The target is the CopG family transcriptional regulator / antitoxin EndoAI: MVTLEQKLQQEVIGSCEIAEKEYGCNMTRFLETINRFGIVRTAQEIFRKGRTSDCFNKLVEARVLELTMEATIVKAQYAELFTDEEVNYCYDLLCEKGYY

The starting nanobody, numbered sequentially along its chain: QVQLVESGGGLVQAGGSLRLACIASGRTFSIKAMAWFRQAPGKEREFVAAIRWGDGRTYYGESVKGRFTISRDNAKNTVYLQMNRLKPEDTAVYFCAAQVPDIAIVRYPRVYQFWGQGTQVTVSS

Co-folded model of the target and the binder:
């Protein structure tokens, strides 16, 4: 059975592949980190450091923020994987960039 | 677009009960969650309760947990707030809100795109 964390990870990885193919993003380090530590630990480290996922600004410019880890994490189906504070970090960032 | 209309507010004695309703109209198929917030004069808007459309999961503010129940009518785009054992501190304007993006957070006003005009609830001693 696929866990909720595995579902999130698969969606983020799929979005990274599209970002690489269609928008020239370099997601190599991000994908390696996800493979090694899992999506939840990887995301939490990014939040703790106050940063964005790889290629975030390029995806902002291309108006395809739905491909970012941040836009995926805020979806209601993944609510139990993160605290409200962690989700709000992503939501605020997406609002700031006009996605929301 | 979504329009929200609250009803059921009024004056009630402490210890009493009141039932609020919020009817959604317009492009209601897009709604992913609905919530109640309240605001007393001079205070910030406070989260009261929310219900997620997809799975029916409910959420409550700490000050109302155990006393208030949020529910929805599956056949209608209507959400209810049953308020029991009311206290003077529950006096406020109660607002219905709707979330259209499927967002994990339900407790923050800024995750809701549509708001009703509010209905006054006054709880007397």

All structures and outcomes here are a model's predictions, untested by experiment.

## Round 1

What happens when the binder's CDR3 loop takes two replacements, tyrosine 108 to asparagine and arginine 110 to leucine?

The modelled interaction gets much weaker. In the parent sequence, Tyr108 rests against the target's Asn88, while Arg110 makes a backbone hydrogen bond to target Tyr91 and a salt bridge with target Asp92. The variant has no reliable placement, so its contacts are unknown, but leucine cannot form a salt bridge and asparagine offers less packing surface than tyrosine. Neither replacement is kept.

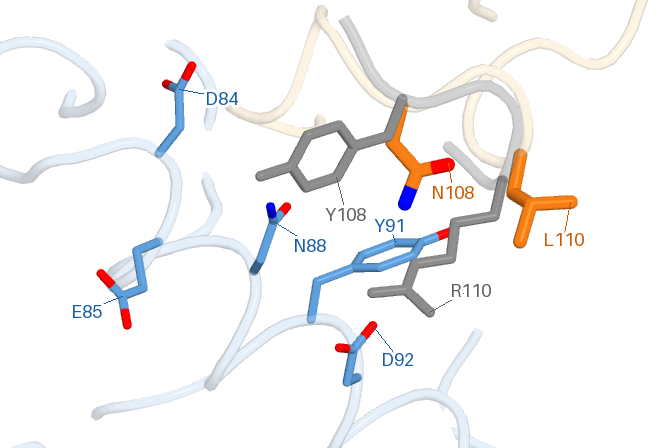
Arginine 110 to leucine and tyrosine 108 to asparagine, with old side chains gray, new ones orange, and target residues including Asn88, Tyr91 and Asp92 blue. These views use one predicted model apiece and draw its polar contacts as dashes; only those that persist from model to model count as bonds in the text.

## Round 2

Earlier in CDR3, how do aspartate 102 to glutamine and isoleucine 103 to valine fare?

They weaken the modelled interaction greatly, and the parent sequence stays. Its Asp102 lies against target Ala76, the two backbones sharing a hydrogen bond, and its Ile103 touches the target's Tyr91 and Tyr100. Valine, one carbon smaller, may reach those rings less well, and glutamine changes both length and charge. With no dependable structure for the variant, either could be responsible.

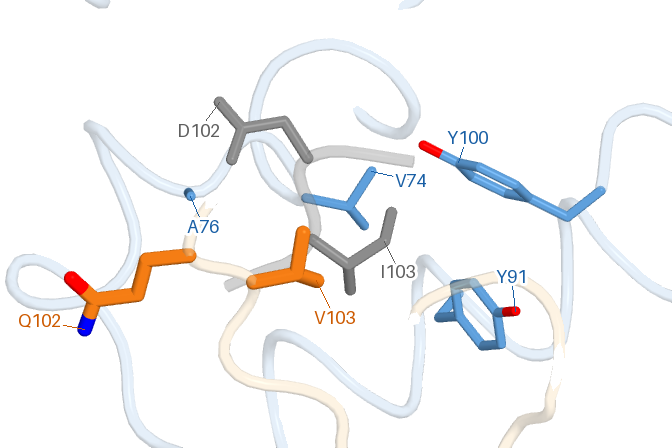
Isoleucine 103 to valine and aspartate 102 to glutamine, with target Val74, Ala76, Tyr91 and Tyr100.

## Round 3

What about aspartate 102 to asparagine, paired with tyrosine 108 to asparagine?

The result is a weaker modelled interaction, and both are dropped. The original residues meet target Ala76 and Asn88 respectively, but where the asparagines sit is uncertain. Binder position 102 keeps its shape and loses its charge, while position 108 loses its ring. The pairing cannot tell us which loss matters.

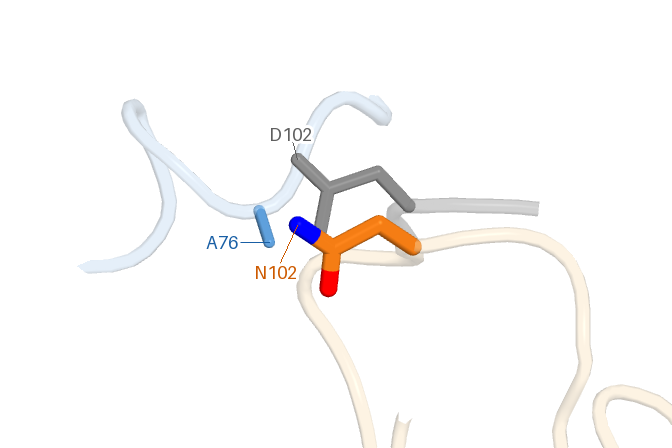
Aspartate 102 to asparagine, beside target Ala76.

## Round 4

Suppose both replacements stay hydrophobic: what follows from isoleucine 103 to valine and isoleucine 105 to leucine?

The modelled interaction gets weaker, so the isoleucines remain. Binder Ile103 contacts the target's Tyr91 and Tyr100, and binder Ile105 leans on its Val87 and Asn88. The variant settles into no clear arrangement. Since the chemistry hardly changes, side-chain size or branching probably matters at one or both positions.

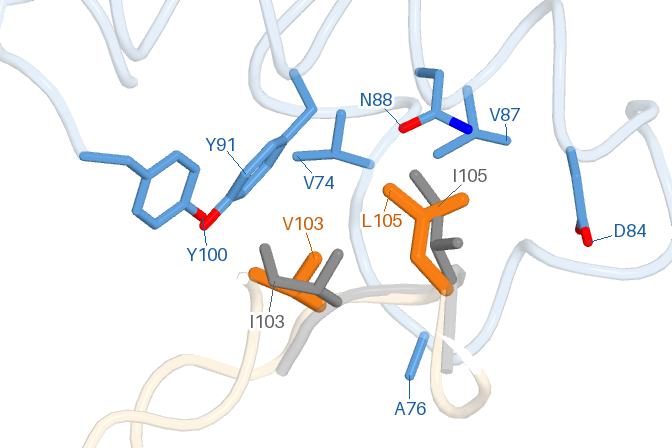
Isoleucine 103 to valine and isoleucine 105 to leucine, among target Val87, Asn88, Tyr91 and Tyr100.

## Round 5

How does CDR3 respond to tyrosine 108 to glutamine and valine 111 to arginine?

With a much weaker modelled interaction, leaving the parent sequence in place. Binder Val111 offers a small nonpolar surface to target Tyr91, and a long, charged arginine may suit that spot poorly. Glutamine also removes the binder ring that lies against target Asn88. Both explanations are inferences, because the model cannot place this variant with confidence.

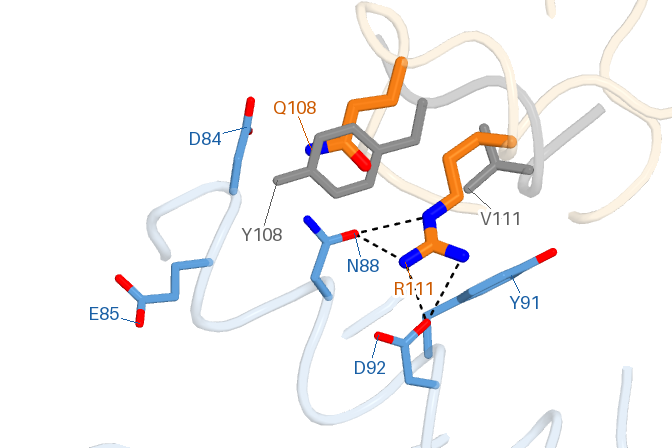
Valine 111 to arginine and tyrosine 108 to glutamine, near target Asn88, Tyr91 and Asp92.

## Round 6

What is the effect of arginine 110 to isoleucine with glutamine 113 to glutamate, toward the end of CDR3?

The modelled interaction weakens sharply, and the pair is discarded. Isoleucine cannot reproduce the salt bridge from binder Arg110 to target Asp92. Binder Gln113 only grazes target Tyr91, but glutamate adds a negative charge. No trustworthy pose emerges, though making the loop more negative near an acidic target helix is a plausible cost.

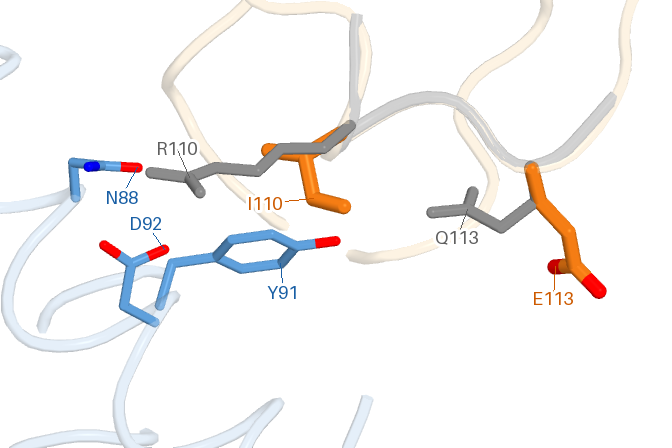
Arginine 110 to isoleucine and glutamine 113 to glutamate, overlaid on the parent's pose with target Asn88, Tyr91 and Asp92.

## Round 7

What if arginine 52 to isoleucine in CDR2 accompanies alanine 104 to tryptophan in CDR3?

A far weaker modelled interaction results, and neither is retained. Binder Arg52 merely brushes target Ala76. Binder Ala104 sits closer in, its backbone hydrogen-bonded to that of target Val74 while it nestles against target Ala79 and Val87. Tryptophan may be too bulky for so close an approach, although the variant's geometry is unresolved and the CDR2 replacement could contribute.

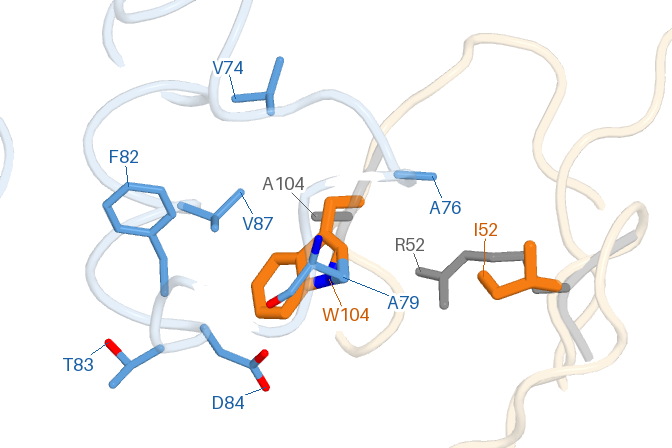
Alanine 104 to tryptophan and arginine 52 to isoleucine, with target Val74, Ala76, Ala79 and Val87.

## Round 8

Where do aspartate 102 to glycine and tyrosine 108 to leucine lead?

To a weaker modelled interaction, so the parent sequence continues. Glycine could in principle keep the backbone hydrogen bond to target Ala76, but it may loosen the loop. Leucine brings a purely nonpolar side chain toward the target's polar Asn88. The predicted placement is too uncertain to check either idea.

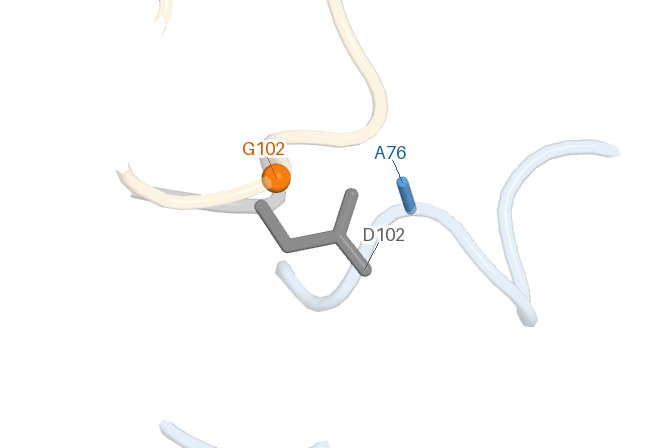
Aspartate 102 to glycine, next to target Ala76.

## Round 9

How do alanine 104 to aspartate and arginine 110 to lysine affect the complex?

The modelled interaction becomes much weaker, and the variant is set aside without a convincing pose. Aspartate puts a charge where binder Ala104 meets the target's nonpolar Ala79 and Val87, and burying a charge is costly. Lysine retains the positive charge that pairs with target Asp92. Chemistry therefore points toward position 104, though this round does not separate the two.

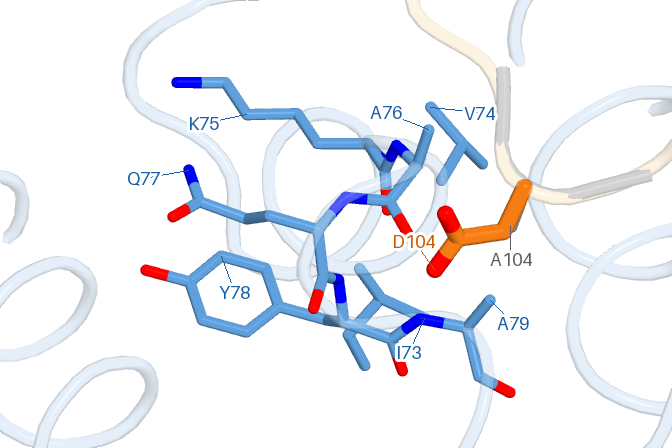
Alanine 104 to aspartate, overlaid on the parent's pose beside target Val74, Lys75, Ala76 and Ala79.

## Round 10

What comes of two adjacent replacements, alanine 104 to glycine and isoleucine 105 to threonine?

The modelled interaction gets stronger, and this variant becomes the parent sequence. Binder Gly104 gives up the packing against target Ala79 and Val87 but keeps the backbone hydrogen bond with target Val74. Binder Thr105 still touches the target's Val87 and Asn88, and now also reaches its Asp84 and hydrogen-bonds to its Asn88. Threonine branches like isoleucine but carries a hydroxyl, which seems to suit this partly polar surface.

Further along, binder Tyr108 gains packing and a hydrogen bond with target Asp92, and binder Gln113 gains a hydrogen bond to target Tyr91. The smaller pair may let the loop settle differently, but neither replacement can be credited alone.

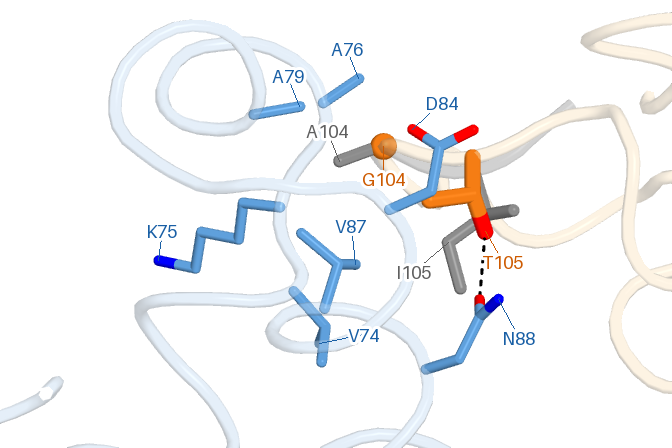
Alanine 104 to glycine and isoleucine 105 to threonine, with target Val74, Asp84, Val87 and Asn88.

## Round 11

On this new parent sequence, what do tyrosine 108 to arginine and arginine 110 to lysine do?

They strengthen the modelled interaction, and both are carried forward. Where tyrosine hydrogen-bonds to target Asp92, binder Arg108 forms a salt bridge, and it adds a hydrogen bond to its packing against target Asn88. Binder Lys110 preserves the backbone hydrogen bond to target Tyr91 and the salt bridge with Asp92, and newly touches target Cys95. Elsewhere, binder Asp102 loses its packing against target Ala76.

Two positive side chains now engage one target carboxylate, a likely source of the gain. Lysine's presence here also supports the suspicion that aspartate is the problem in round 9.

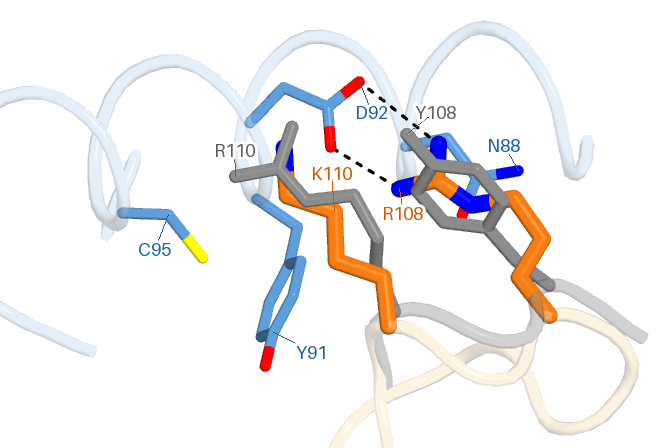
Tyrosine 108 to arginine and arginine 110 to lysine, with target Asn88, Tyr91, Asp92 and Cys95.

## Round 12

How does the binder take arginine 52 to proline together with aspartate 102 to tyrosine?

Its modelled interaction is much weaker, and the parent sequence is unchanged. Binder Arg52 has only glancing contact with target Ala76, whereas binder Asp102 holds that residue backbone to backbone. Proline could distort CDR2, and tyrosine could crowd the backbone pairing. Without a credible pose, the cause stays open.

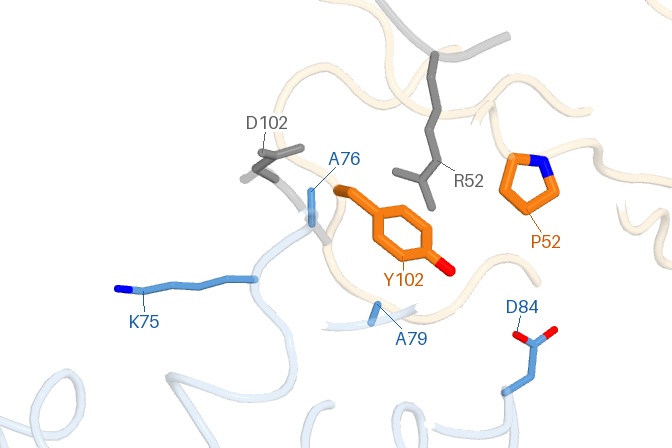
Aspartate 102 to tyrosine and arginine 52 to proline, near target Lys75, Ala76, Ala79 and Asp84.

## Round 13

What would you expect from glycine 104 to isoleucine and arginine 108 to glutamine?

The modelled interaction weakens greatly, and neither replacement survives. A branched side chain may obstruct the close approach of binder Gly104 to the backbone of target Val74. Glutamine can form hydrogen bonds, but cannot supply the salt bridge from binder Arg108 to target Asp92. Both effects are plausible, though the new contacts cannot be read reliably.

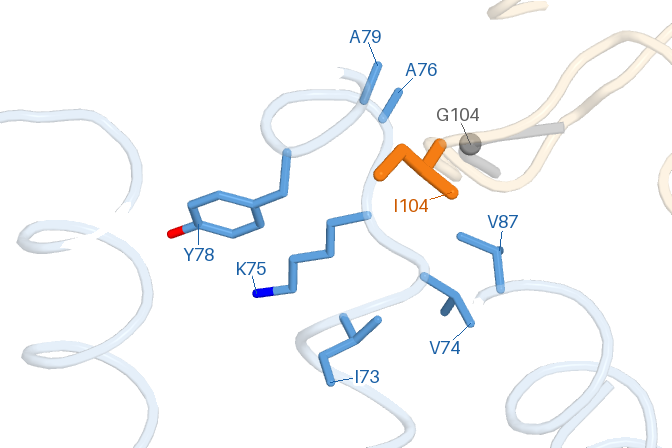
Glycine 104 to isoleucine, among target Val74, Ala76, Ala79 and Val87.

## Round 14

And from arginine 108 to histidine with glutamine 113 to valine?

Again the modelled interaction is far weaker, so the parent sequence stands. Histidine is shorter than arginine and mostly uncharged at neutral pH, making it a doubtful substitute beside target Asn88 and Asp92. Valine's side chain lacks the polar group that binder Gln113 can offer target Tyr91. The model finds no definite arrangement that would distinguish these losses.

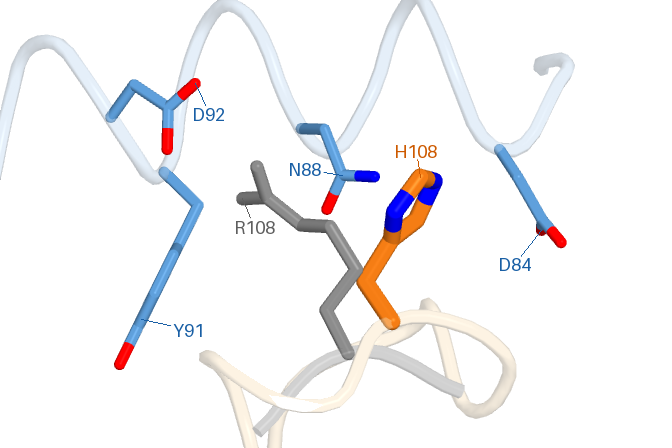
Arginine 108 to histidine, with target Asp84, Asn88, Tyr91 and Asp92.

## Round 15

What happens with two aromatic replacements, isoleucine 103 to tyrosine and valine 111 to phenylalanine?

Together they make the modelled interaction much weaker and are dropped. In the parent sequence, Ile103 fits against the target's Val74, Tyr91 and Tyr100, and the binder's Val111 meets that same Tyr91. Two added rings may overcrowd this patch, although the variant's placement is too doubtful to show a clash.

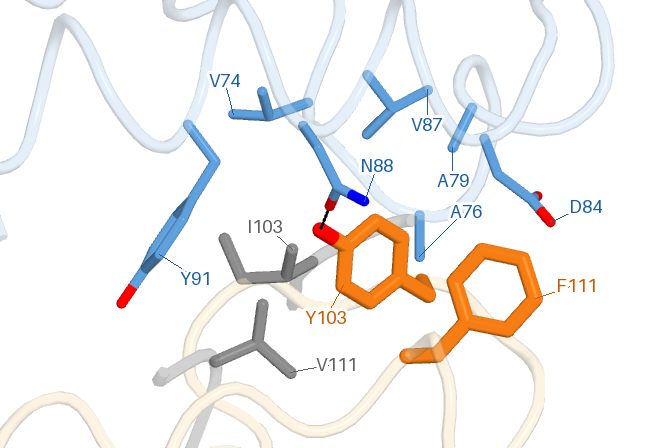
Isoleucine 103 to tyrosine and valine 111 to phenylalanine, with target Val74, Val87, Asn88 and Tyr91.

## Round 16

How do arginine 52 to methionine and aspartate 102 to valine compare with the parent sequence?

They give a much weaker modelled interaction and are not kept. Both exchange a charged binder residue near target Ala76 for a nonpolar one, and no well-defined complex results. Valine might disturb the backbone hydrogen bond there. Every replacement of binder Asp102 has accompanied a setback, but always alongside a second change.

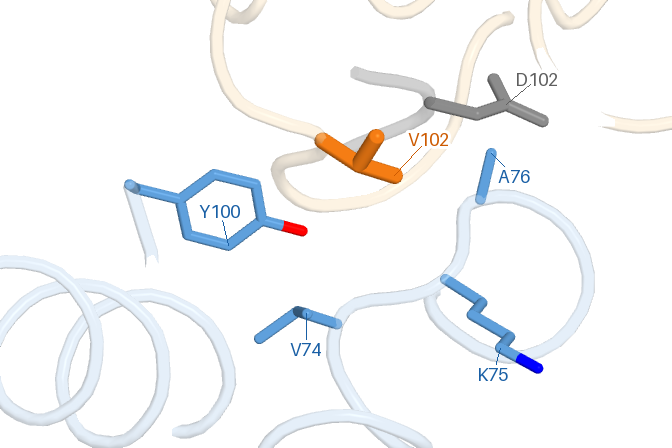
Aspartate 102 to valine, beside target Val74, Lys75, Ala76 and Tyr100.

## Round 17

What results from tryptophan 53 to leucine in CDR2 and proline 101 to phenylalanine in CDR3?

The modelled interaction grows stronger, and both join the parent sequence. Binder position 53 makes no lasting target contact before or after. Binder Phe101 lies against target Tyr100, as proline does, but offers an aromatic face and a less constrained backbone.

Next door, binder Asp102 now rests on target Lys75 and trades its backbone-to-backbone bond with target Ala76 for a different hydrogen bond to that residue's backbone. Binder Ile103 loses contact with target Tyr100. Ring-to-ring packing and this local rearrangement may explain the gain, but an indirect contribution from binder Leu53 cannot be excluded.

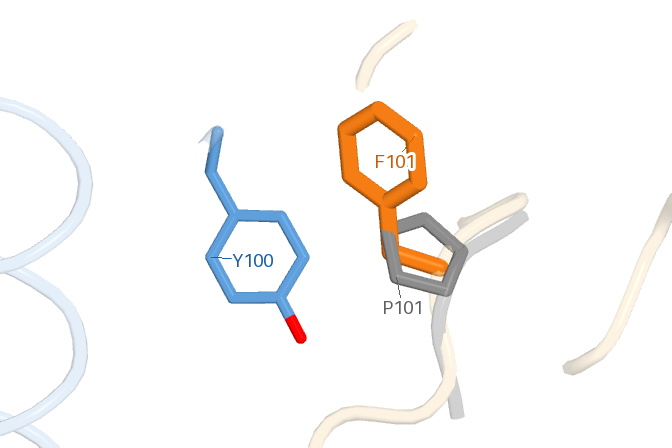
Proline 101 to phenylalanine, beside target Tyr100.

## Round 18

What do phenylalanine 101 to isoleucine and valine 111 to alanine bring?

A much weaker modelled interaction, so both are rejected. Binder Phe101 and Val111 cover the target's Tyr100 and Tyr91 respectively. The variant cannot be positioned with any certainty, but shrinking both side chains probably leaves less surface against those rings.

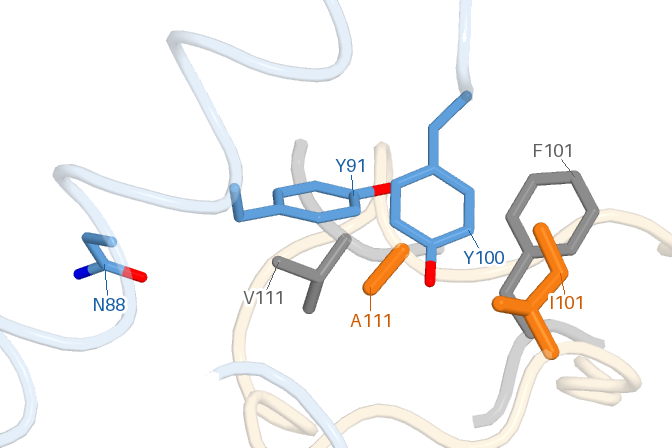
Valine 111 to alanine and phenylalanine 101 to isoleucine, with target Asn88, Tyr91 and Tyr100.

## What the predictions favor

The best design combines the replacements of rounds 10, 11 and 17. Its modelled interaction is much stronger than the starting nanobody's, and its interface is predicted with confidence.

Its sequence is: QVQLVESGGGLVQAGGSLRLACIASGRTFSIKAMAWFRQAPGKEREFVAAIRLGDGRTYYGESVKGRFTISRDNAKNTVYLQMNRLKPEDTAVYFCAAQVFDIGTVRRPKVYQFWGQGTQVTVSS

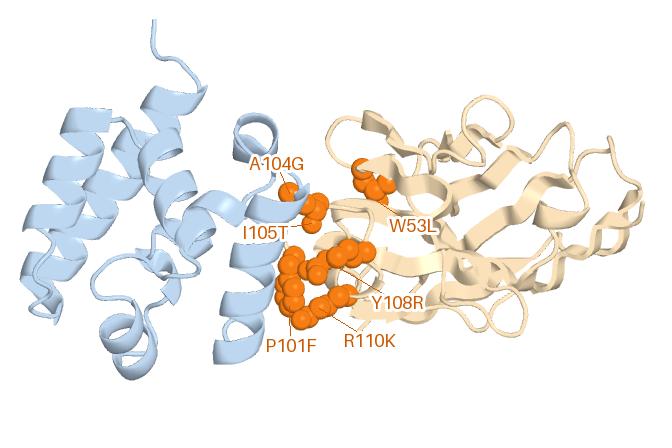
The whole final complex, with the target pale blue, the binder pale orange and side chains that differ from the start as orange spheres.

The predictions favor an interface carried by CDR3, although every replacement comes in a pair, so preferences at single positions remain inferences. The target's tyrosines take fitted hydrophobic partners: binder Phe101 against target Tyr100, and binder Ile103 and Val111 against target Tyr91. The target backbone at Ala76 and Val74 takes hydrogen bonds from binder Asp102 and a very small residue at 104, here glycine.

Along the target helix from Asp84 to Cys95, the favored binder has a small, polar threonine at 105 hydrogen-bonding to target Asn88, and positive side chains at 108 and 110 pairing with target Asp92.

The predictions argue against bulk or negative charge at binder position 104, replacing Asp102, and giving up the positive charge at 108 or 110. They also disfavor the variants that shrink or enlarge the binder's Ile103 and Val111, where fit appears to matter as well as hydrophobicity.